Designing a nanobody against a bacterial flavodoxin-like domain-containing protein

The target sequence was: MNAIIIVHSLTGTTRKFADRIAGKMKEDGYSVSLTQIETDVPITSGSTRSCAKFSITNLPDITKYDLVLLGGPVWGFSASPVIIACINALGDLQGKKVLPFVTMGFPFKFMGGKPAIGLMSRNAAEKNATILPGFIVSKLFHDIKNDMDKAAVLISSLLKPTQWQNKNSIT

The starting nanobody (VHH) was: QVQLQESGGGLVQPGGSLRLSCAASGSVSSIYGTGWYRQPPGKQREWVATIIKDGGTYYADSVKGRFAISRDNAKNTVYLQMNDLKPEDTAVYYCNAPTGDDQSWGQGTQVTVSS

Structure prediction before any mutation:
Amino acid sequence: MNAIIIVHSLTGTTRKFADRIAGKMKEDGYSVSLTQIETDVPITSGSTRSCAKFSITNLPDITKYDLVLLGGPVWGFSASPVIIACINALGDLQGKKVLPFVTMGFPFKFMGGKPAIGLMSRNAAEKNATILPGFIVSKLFHDIKNDMDKAAVLISSLLKPTQWQNKNSIT
Amino acid sequence: QVQLQESGGGLVQPGGSLRLSCAASGSVSSIYGTGWYRQPPGKQREWVATIIKDGGTYYADSVKGRFAISRDNAKNTVYLQMNDLKPEDTAVYYCNAPTGDDQSWGQGTQVTVSS
């Protein structure tokens, strides 16, 4: 039951979501590692077509993890380029279950959240991952702490070994 | 950093019109979209309209056909044209511009629709 959470966070909001997911999963009996990815140069939400290239400086080894949770902010109605670069740098994800999650500043999921989840999921699926349902939390109009906690409960419940361990019925 | 400043509020009779302005300054290249929100007396802040970089516009059902959101990129300003104003449109109006997964609010401008 080894899970890793890999997060890109510039302002700390997505990191807070990752922390709440990790906390709930640990409470529910998961072994959870958390990595906030870093780049060799700062990357901001205004970075686009002509932005300087960057390298991820602390990409984790995911060999021992069956569950990979990937988080990033919604930038420009899409996923951050940093989390997309991370997914591509991880290499082959065969045998991994991937759960994308995002935080956003716009009030409605269609205003970037769903496109971001879609892009992250497609990139991970192209690496042979099994894609789990993604989660979107919006800062605007919400008690974002409460929404993060609700999402963490749902995520931990979704990932519980009972869905993946029919061996409990062997007896 | 993005700073937003609203203007154009005031007192108007029912059926009247106002145009609100939201001027942006600072790191305006990080803005993908700008929205108008309002807080009626004794109520929670509610969404009114949004305009995004590609020109897409979105409206709450309560204002469709009466309000129009627009943008002047040369001035880094977003406008809300409010026509056929009703007493229930009375509120403090705020603009908001998400920057990544964070956001910037203006200070608000009062709109009062009263006989």
């Amino acid at each position: 039951m080894n899970a890793i959470i890999i997060v890109h966070s510039l302002t700390g909001t997505t990191r807070k979501f990752a922390d709440r997911i990790a906390g709930k999963m640990k409470e529910d009996g998961y072994s959870v590692s958390l990595t906030q990815i870093e780049t060799d140069v700062p990357i901001t939400s205004g970075s686009t077509r002509s932005c300087a290239k960057f390298s991820i400086t602390n990409l984790p080894d995911i060999t021992k993890y069956d569950l990979v949770l990937l988080g990033g902010p919604v930038w420009g109605f899409s996923a951050s380029p940093v989390i997309i670069a991370c997914i591509n740098a991880l290499g082959d994800l065969q045998g991994k279950k991937v759960l994308p999650f995002v935080t956003m500043g716009f009030p409605f999921k269609f205003m970037g959240g769903k496109p971001a989840i879609g892009l992250m999921s497609r990139n991970a699926a192209e690496k042979n991952a099994t894609i789990l349902p993604g989660f979107i939390v919006s800062k605007l109009f919400h008690d974002i702490k409460n929404d993060m906690d609700k999402a963490a409960v749902l995520i931990s419940s979704l990932l519980k070994p009972t869905q993946w361990q029919n061996k409990n019925s062997i007896t | 950093q993005v700073q937003l400043q609203e203007s154009g509020g005031g007192l108007v009779q029912p059926g009247g019109s106002l145009r609100l302005s939201c001027a942006a300054s600072g790191s305006v290249s990080s803005i993908y979209g700008t929205g108008w929100y309002r807080q009626p007396p004794g109520k929670q802040r509610e969404w009114v309209a949004t305009i995004i970089k590609d020109g897409g516009t979105y409206y709450a059902d309560s204002v469709k056909g009466r309000f129009a959101i627009s943008r002047d990129n040369a001035k880094n300003t977003v406008y809300l044209q409010m026509n056929d104003l009703k007493p229930e449109d009375t509120a403090v109006y705020y603009c908001n511009a998400p920057t990544g997964d964070d956001q910037s609010w203006g200070q608000g401008t009062q709109v009062t629709v009263s006989s």

The site combined an aromatic-rich loop surface on the target (Phe77, Phe106, Phe108, Phe110, Met111, Leu140 and Phe141) with a polar cluster (Thr11, Thr14 and Thr103). The nanobody met it with all three CDR loops and several framework residues. Numbering runs sequentially along each chain and follows no antibody scheme.

All structures and effects on binding described here were predicted by computation, not measured. Each variant carried swaps in the nanobody and was compared with the parent, the best design up to that point.

1. Tyr32Gly/Pro98Ile was predicted to be beneficial and became the parent. In CDR1, Tyr32 had rested on target Gly76 and Phe77, whereas glycine only grazed target Phe106. In CDR3, Ile98 kept the proline's contacts with target Gly105 and Phe106. Isoleucine may suit that nonpolar surface better, but neither swap was tested alone.

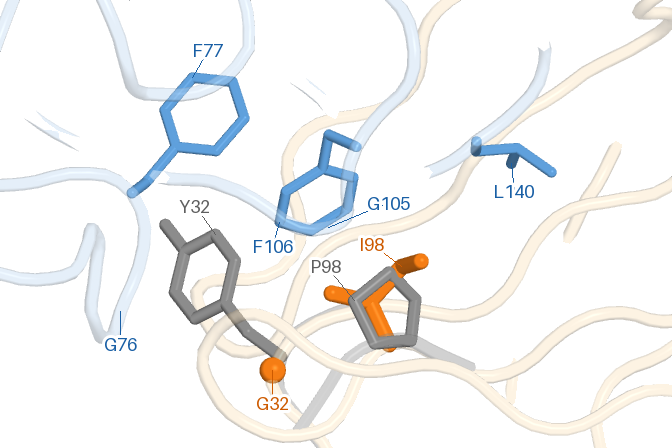
Tyr32Gly/Pro98Ile near target Gly76, Phe77, Gly105 and Phe106, with old side chains gray, new ones orange and target residues blue. These views use one predicted model apiece and draw its polar contacts as dashes; a bond that most other predictions lack is treated as absent in the text.

2. Gly33Ile/Lys53Leu was predicted to be strongly deleterious, and no reliable complex emerged. Gly33 in CDR1 had lightly touched target Phe106, and Lys53 in CDR2 had brushed target Gly46. A branched side chain may not fit where glycine sat.

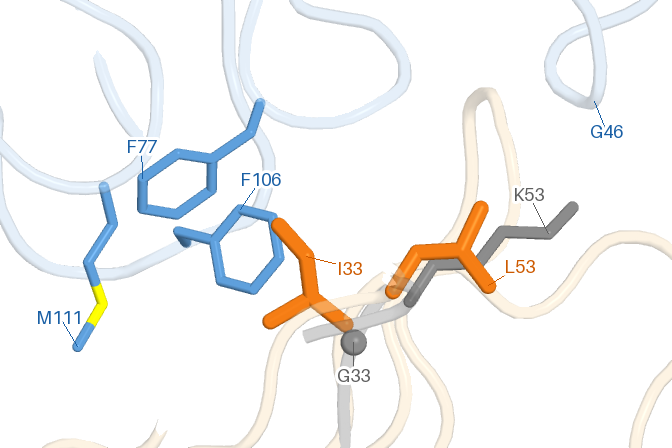
Gly33Ile/Lys53Leu laid onto the parent's pose, near target Gly46, Phe77 and Phe106.

3. With Thr99Arg/Gln103Ile, both in CDR3, the modelled interaction became much stronger, giving a new parent. Gln103 had contacted only target Leu140, while isoleucine also reached target Gly105 and Lys139, plausibly a better nonpolar fit. Arg99 skimmed target Ser45, where threonine had made no lasting contact. Nearby, nanobody Gly100 gained a backbone hydrogen bond with target Gly105, and nanobody Asp101 exchanged its bond to target Thr11 for one to the target Met104 backbone.

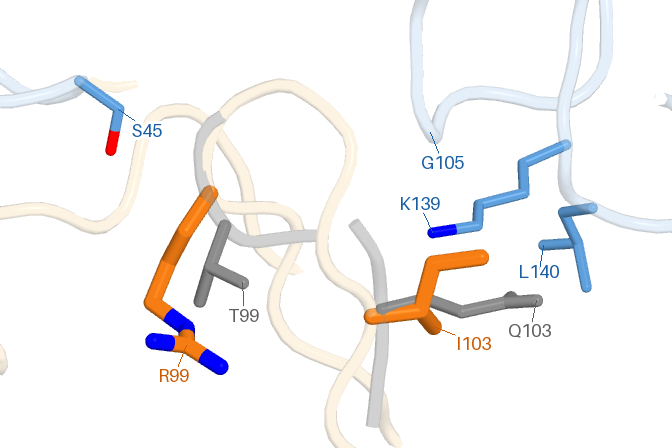
Thr99Arg/Gln103Ile with target Ser45, Gly105, Lys139 and Leu140.

4. Gly33Val/Arg99Thr made the modelled interaction much weaker, leaving no dependable pose, and was dropped. Earlier designs had docked with Thr99, so suspicion fell mainly on valine crowding the space beside target Phe106.

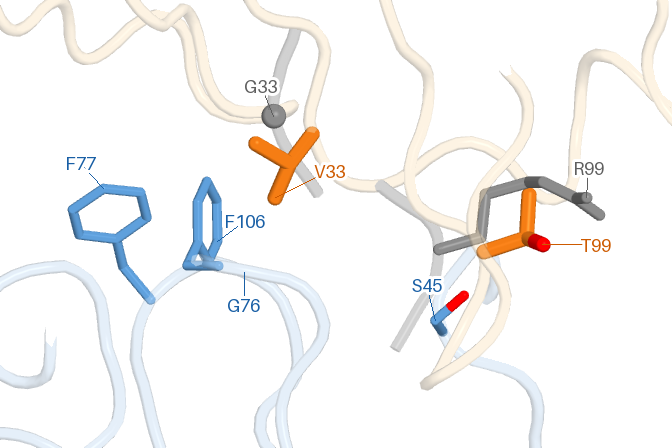
Gly33Val/Arg99Thr near target Ser45, Phe77 and Phe106.

5. Ile98Asp/Arg99Thr was predicted to be highly deleterious, and the nanobody could not be placed with confidence. Aspartate would bring a charge to the spot where isoleucine had covered target Gly105 and Phe106, probably at a high cost in lost hydration.

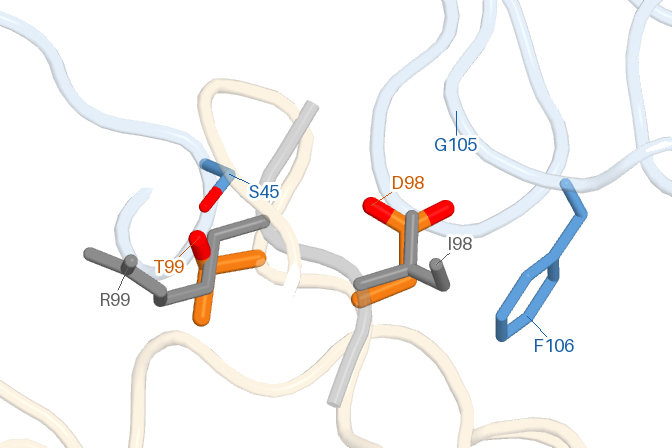
Ile98Asp/Arg99Thr with target Ser45, Gly105 and Phe106.

6. The modelled interaction was weaker for Arg99Ser/Gly100Met, so the parent was retained. Ser99 still brushed target Ser45, and Met100 reached target Leu10 and Trp75. However, the backbone bond from position 100 to target Gly105 disappeared, as did nanobody Asp101's bond to target Met104. The added nonpolar contact apparently did not compensate.

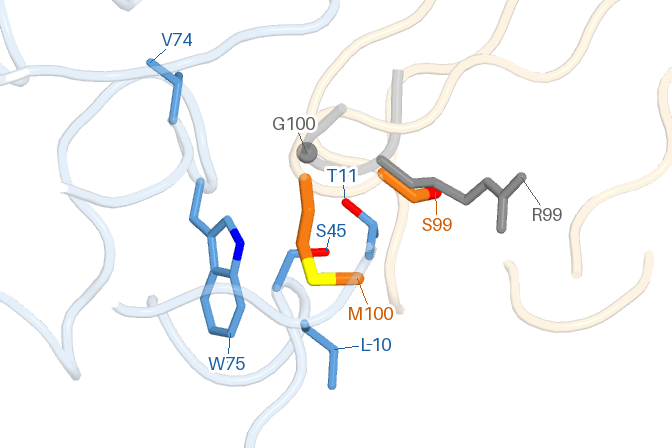
Arg99Ser/Gly100Met with target Leu10, Ser45 and Trp75.

7. Ser29Asn/Ile103Glu was predicted to be severely deleterious and yielded no credible pose. Ser29 in CDR1 had only skimmed target Gly46. The likelier cause was a carboxylate replacing the isoleucine against target Leu140, even with the positive target Lys139 close by.

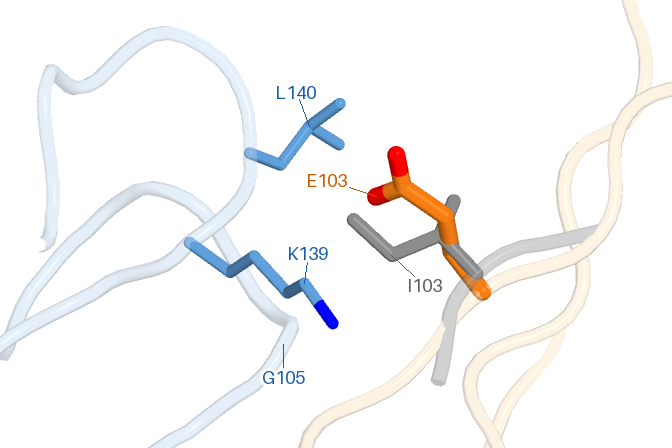
Ile103Glu with target Gly105, Lys139 and Leu140.

8. Ser30Ala/Gly32Ser, both in CDR1, greatly weakened the modelled interaction and was discarded. Ala30 kept the backbone hydrogen bond to target Ser45, and Ser32 grazed target Gly76 and Phe106 as glycine had. Nanobody Asp101 shifted its bonding from target Met104 to Thr11, but the contacts did not explain so large a loss.

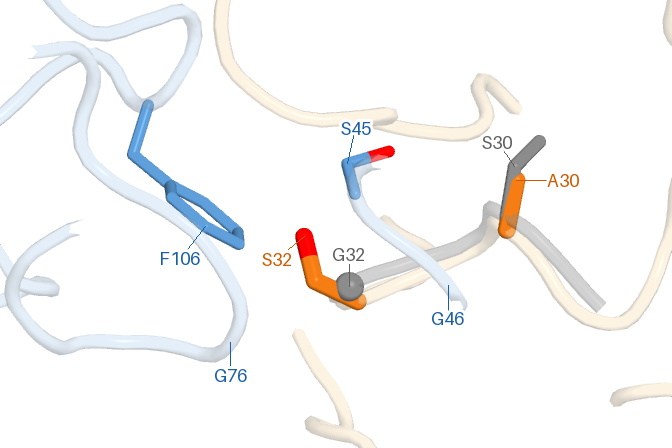
Ser30Ala/Gly32Ser with target Ser45, Gly46, Gly76 and Phe106.

9. For Ile52Asp/Ile103Asp, the prediction was strongly deleterious. In CDR2, Asp52 still lay against target Phe77, while Asp103 lost target Gly105 and Lys139 and scarcely reached Leu140. Both swaps put charges beside hydrophobic side chains, which presumably outweighed a salt bridge gained between nanobody Asp102 and target Lys139.

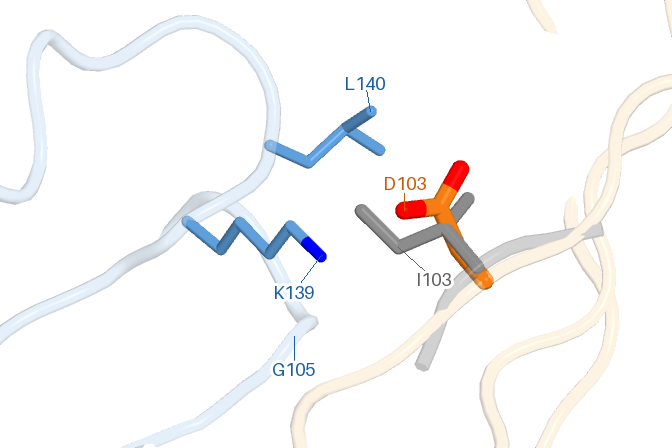
Ile103Asp with target Gly105, Lys139 and Leu140.

10. Ser30Lys/Asp101Ala gave a far weaker modelled interaction, with no trustworthy docking. Ser30 had bonded to target Ser45 through its backbone, which lysine could in principle still do. Asp101 had hydrogen-bonded to target Thr103 and the Met104 backbone, so removing its carboxylate was the more plausible cause.

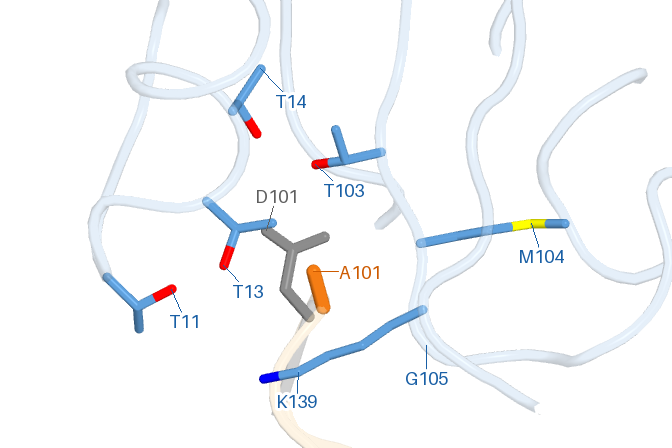
Asp101Ala with target Thr11, Thr13, Thr14, Thr103 and Met104.

11. Ile98Gln/Gly100Val was predicted to be very deleterious, and no convincing complex formed. Glutamine would put a polar amide against target Phe106, and valine might restrict the backbone shape that let Gly100 bond to target Gly105. Either could have been responsible.

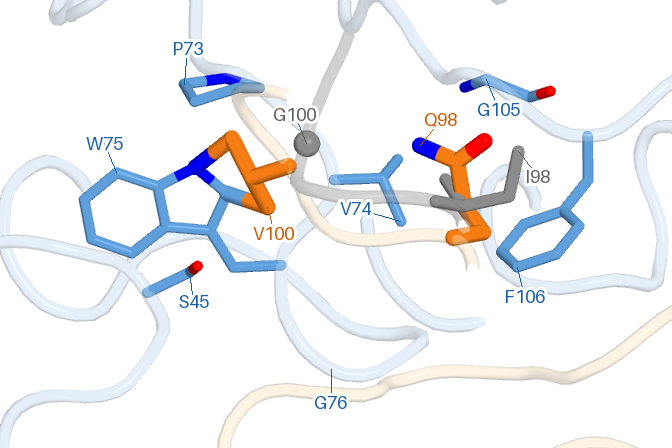
Ile98Gln/Gly100Val near target Trp75, Gly105 and Phe106.

12. Under Ser29Pro/Tyr58Ala, the modelled interaction weakened sharply and the pose became uncertain. Tyr58 in CDR2 had lain against target Phe77 and Phe110, an aromatic contact that alanine is too small to replace. Proline may also have distorted CDR1 near target Gly46.

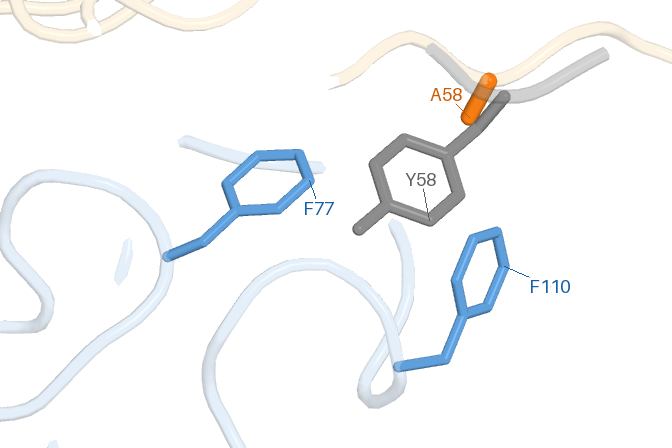
Tyr58Ala with target Phe77 and Phe110.

13. Arg99Thr/Ile103Gly was predicted to be deleterious and was not kept. Thr99 still brushed target Ser45, but Gly103 gave up all of the isoleucine's contacts. CDR3 also lost its hydrogen bonds to target Met104, Gly105 and Lys139, although nanobody Asp101 gained bonds to target Thr11 and Thr14. An empty position 103 seemed less costly than an acidic one, though the accompanying swaps differed.

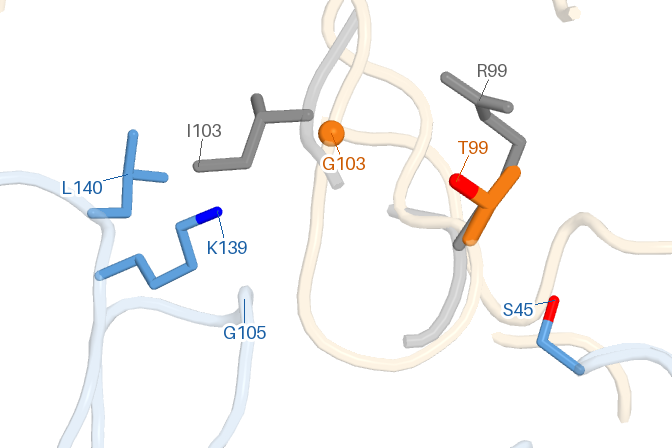
Arg99Thr/Ile103Gly with target Ser45, Gly105, Lys139 and Leu140.

14. Tyr58Thr/Arg99Tyr was predicted to be strongly deleterious and produced no reliable arrangement. As in variant 12, the ring facing target Phe77 and Phe110 was removed, suggesting that it mattered. A contribution from Tyr99 near target Ser45 could not be excluded.

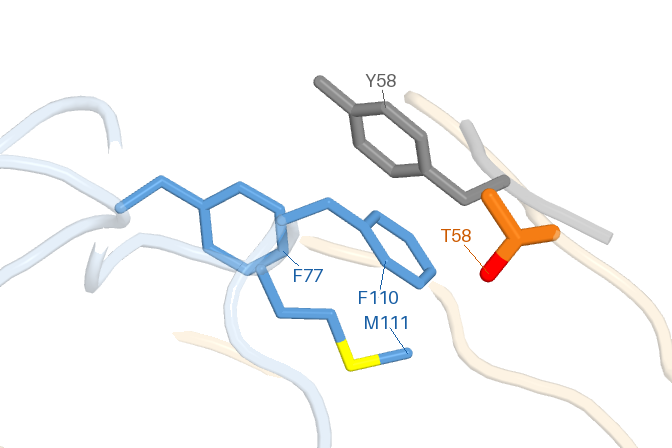
Tyr58Thr with target Phe77, Phe110 and Met111.

15. Gly33Met/Ile52Ser left the modelled interaction far weaker and the docking unresolved. Serine shrank the nonpolar side chain that had met target Phe77. Methionine, like isoleucine and valine before it, may have been too large for position 33 beside target Phe106.

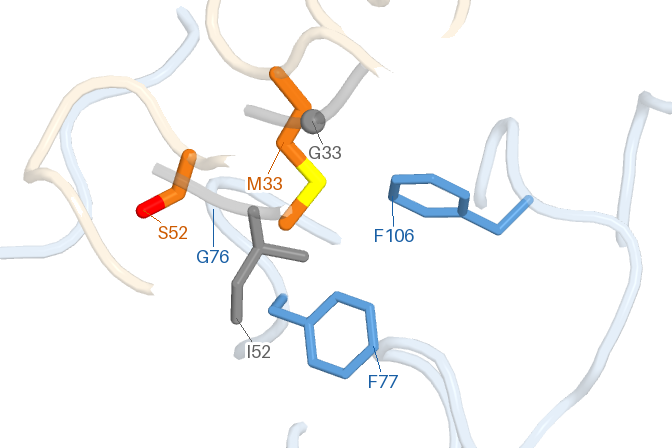
Gly33Met/Ile52Ser with target Gly76, Phe77 and Phe106.

16. With Ile98Ala/Arg99Thr, the modelled interaction was weaker and the parent stood. Ala98 kept target Phe106 but lost Gly105, and Thr99 still skimmed target Ser45. Nanobody Gly100 lost its backbone bond, and nanobody Tyr58 left target Phe77. Variant 5 had also carried Thr99, so the comparison indicated that a small nonpolar residue at position 98 was better tolerated than aspartate.

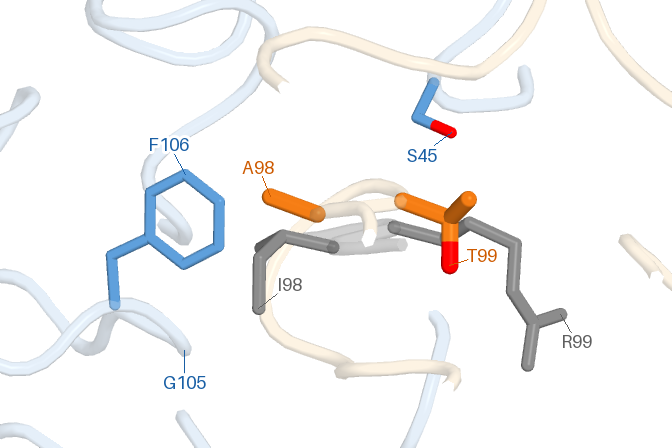
Ile98Ala/Arg99Thr with target Ser45, Gly105 and Phe106.

17. Ser29Glu/Asp101Glu was predicted to be beneficial and replaced the parent. Glu29 only brushed target Gly46, as serine had. Glu101 gave up the bond to the target Met104 backbone but hydrogen-bonded to target Thr11, Thr14 and Thr103 together. Its extra methylene probably helped the carboxylate reach these hydroxyls, although the swap was not isolated.

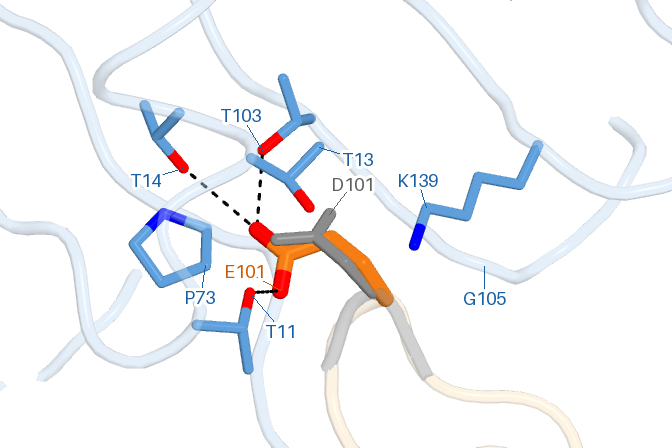
Asp101Glu with target Thr11, Thr13, Thr14, Thr103 and Lys139.

18. Ser30Gly/Lys53His strengthened the modelled interaction and was carried forward. Gly30 lost the backbone bond to target Ser45, keeping only light contact with it and target Gly46. Lys53 had by now been bonding to the target Gly46 backbone, whereas histidine settled against target Gly76 and Phe77. This restored a ring to the patch that Tyr32 had vacated, a possible source of the gain.

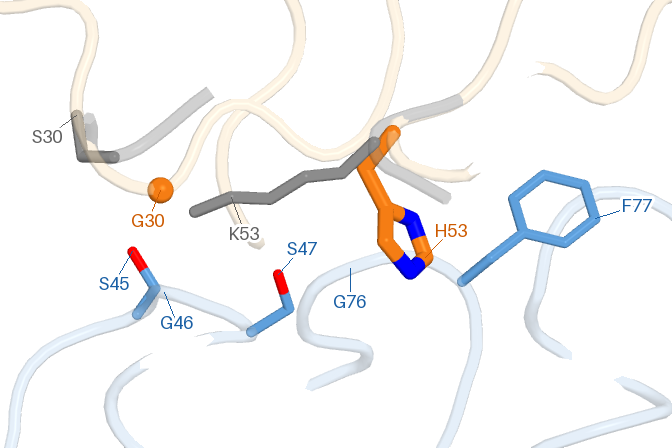
Ser30Gly/Lys53His with target Ser45, Gly46, Gly76 and Phe77.

Variant 18 was the best design overall, with a confidently modelled interface and a predicted interaction much stronger than that of the starting nanobody. It carried Ser29Glu/Ser30Gly/Tyr32Gly/Lys53His/Pro98Ile/Thr99Arg/Asp101Glu/Gln103Ile.

Its sequence was: QVQLQESGGGLVQPGGSLRLSCAASGSVEGIGGTGWYRQPPGKQREWVATIIHDGGTYYADSVKGRFAISRDNAKNTVYLQMNDLKPEDTAVYYCNAIRGEDISWGQGTQVTVSS

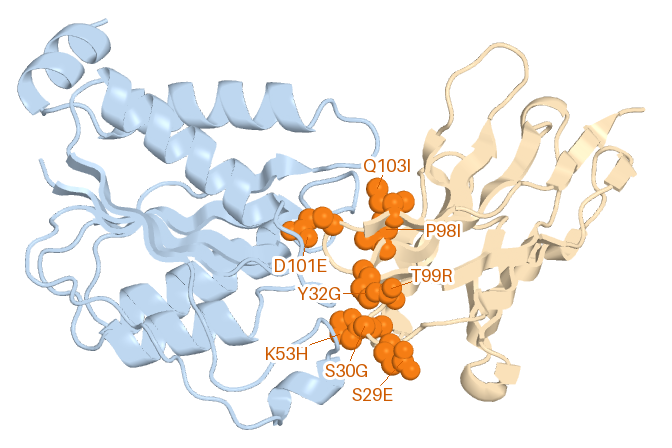
The final complex, with the target pale blue, the nanobody pale orange and side chains that differ from the start as orange spheres.

For this target, the predictions favored a CDR3 with an acidic anchor between nonpolar contacts. That meant glutamate at position 101 for target Thr11, Thr14 and Thr103, isoleucine at 98 for target Phe106, and isoleucine at 103 for target Leu140. Gly100 supplied a backbone bond to target Gly105. Arg99 made little contact, yet every variant that replaced it fared worse, always in combination with another swap.

In CDR2, the predictions favored nonpolar or ring-bearing side chains around target Phe77 and Phe110, namely Ile52, His53 and Tyr58. Framework Tyr37, Trp47 and Trp105 covered the remaining hydrophobic surface, including target Phe108, Met111, Leu140 and Phe141, but were never varied.

The predictions disfavored side chains at the nanobody's glycine positions 32, 33 and 100, acidic residues at 52, 98 and 103, and loss of the ring at 58 or the carboxylate at 101. Because swaps were always made in pairs, these preferences for individual positions remain inferences.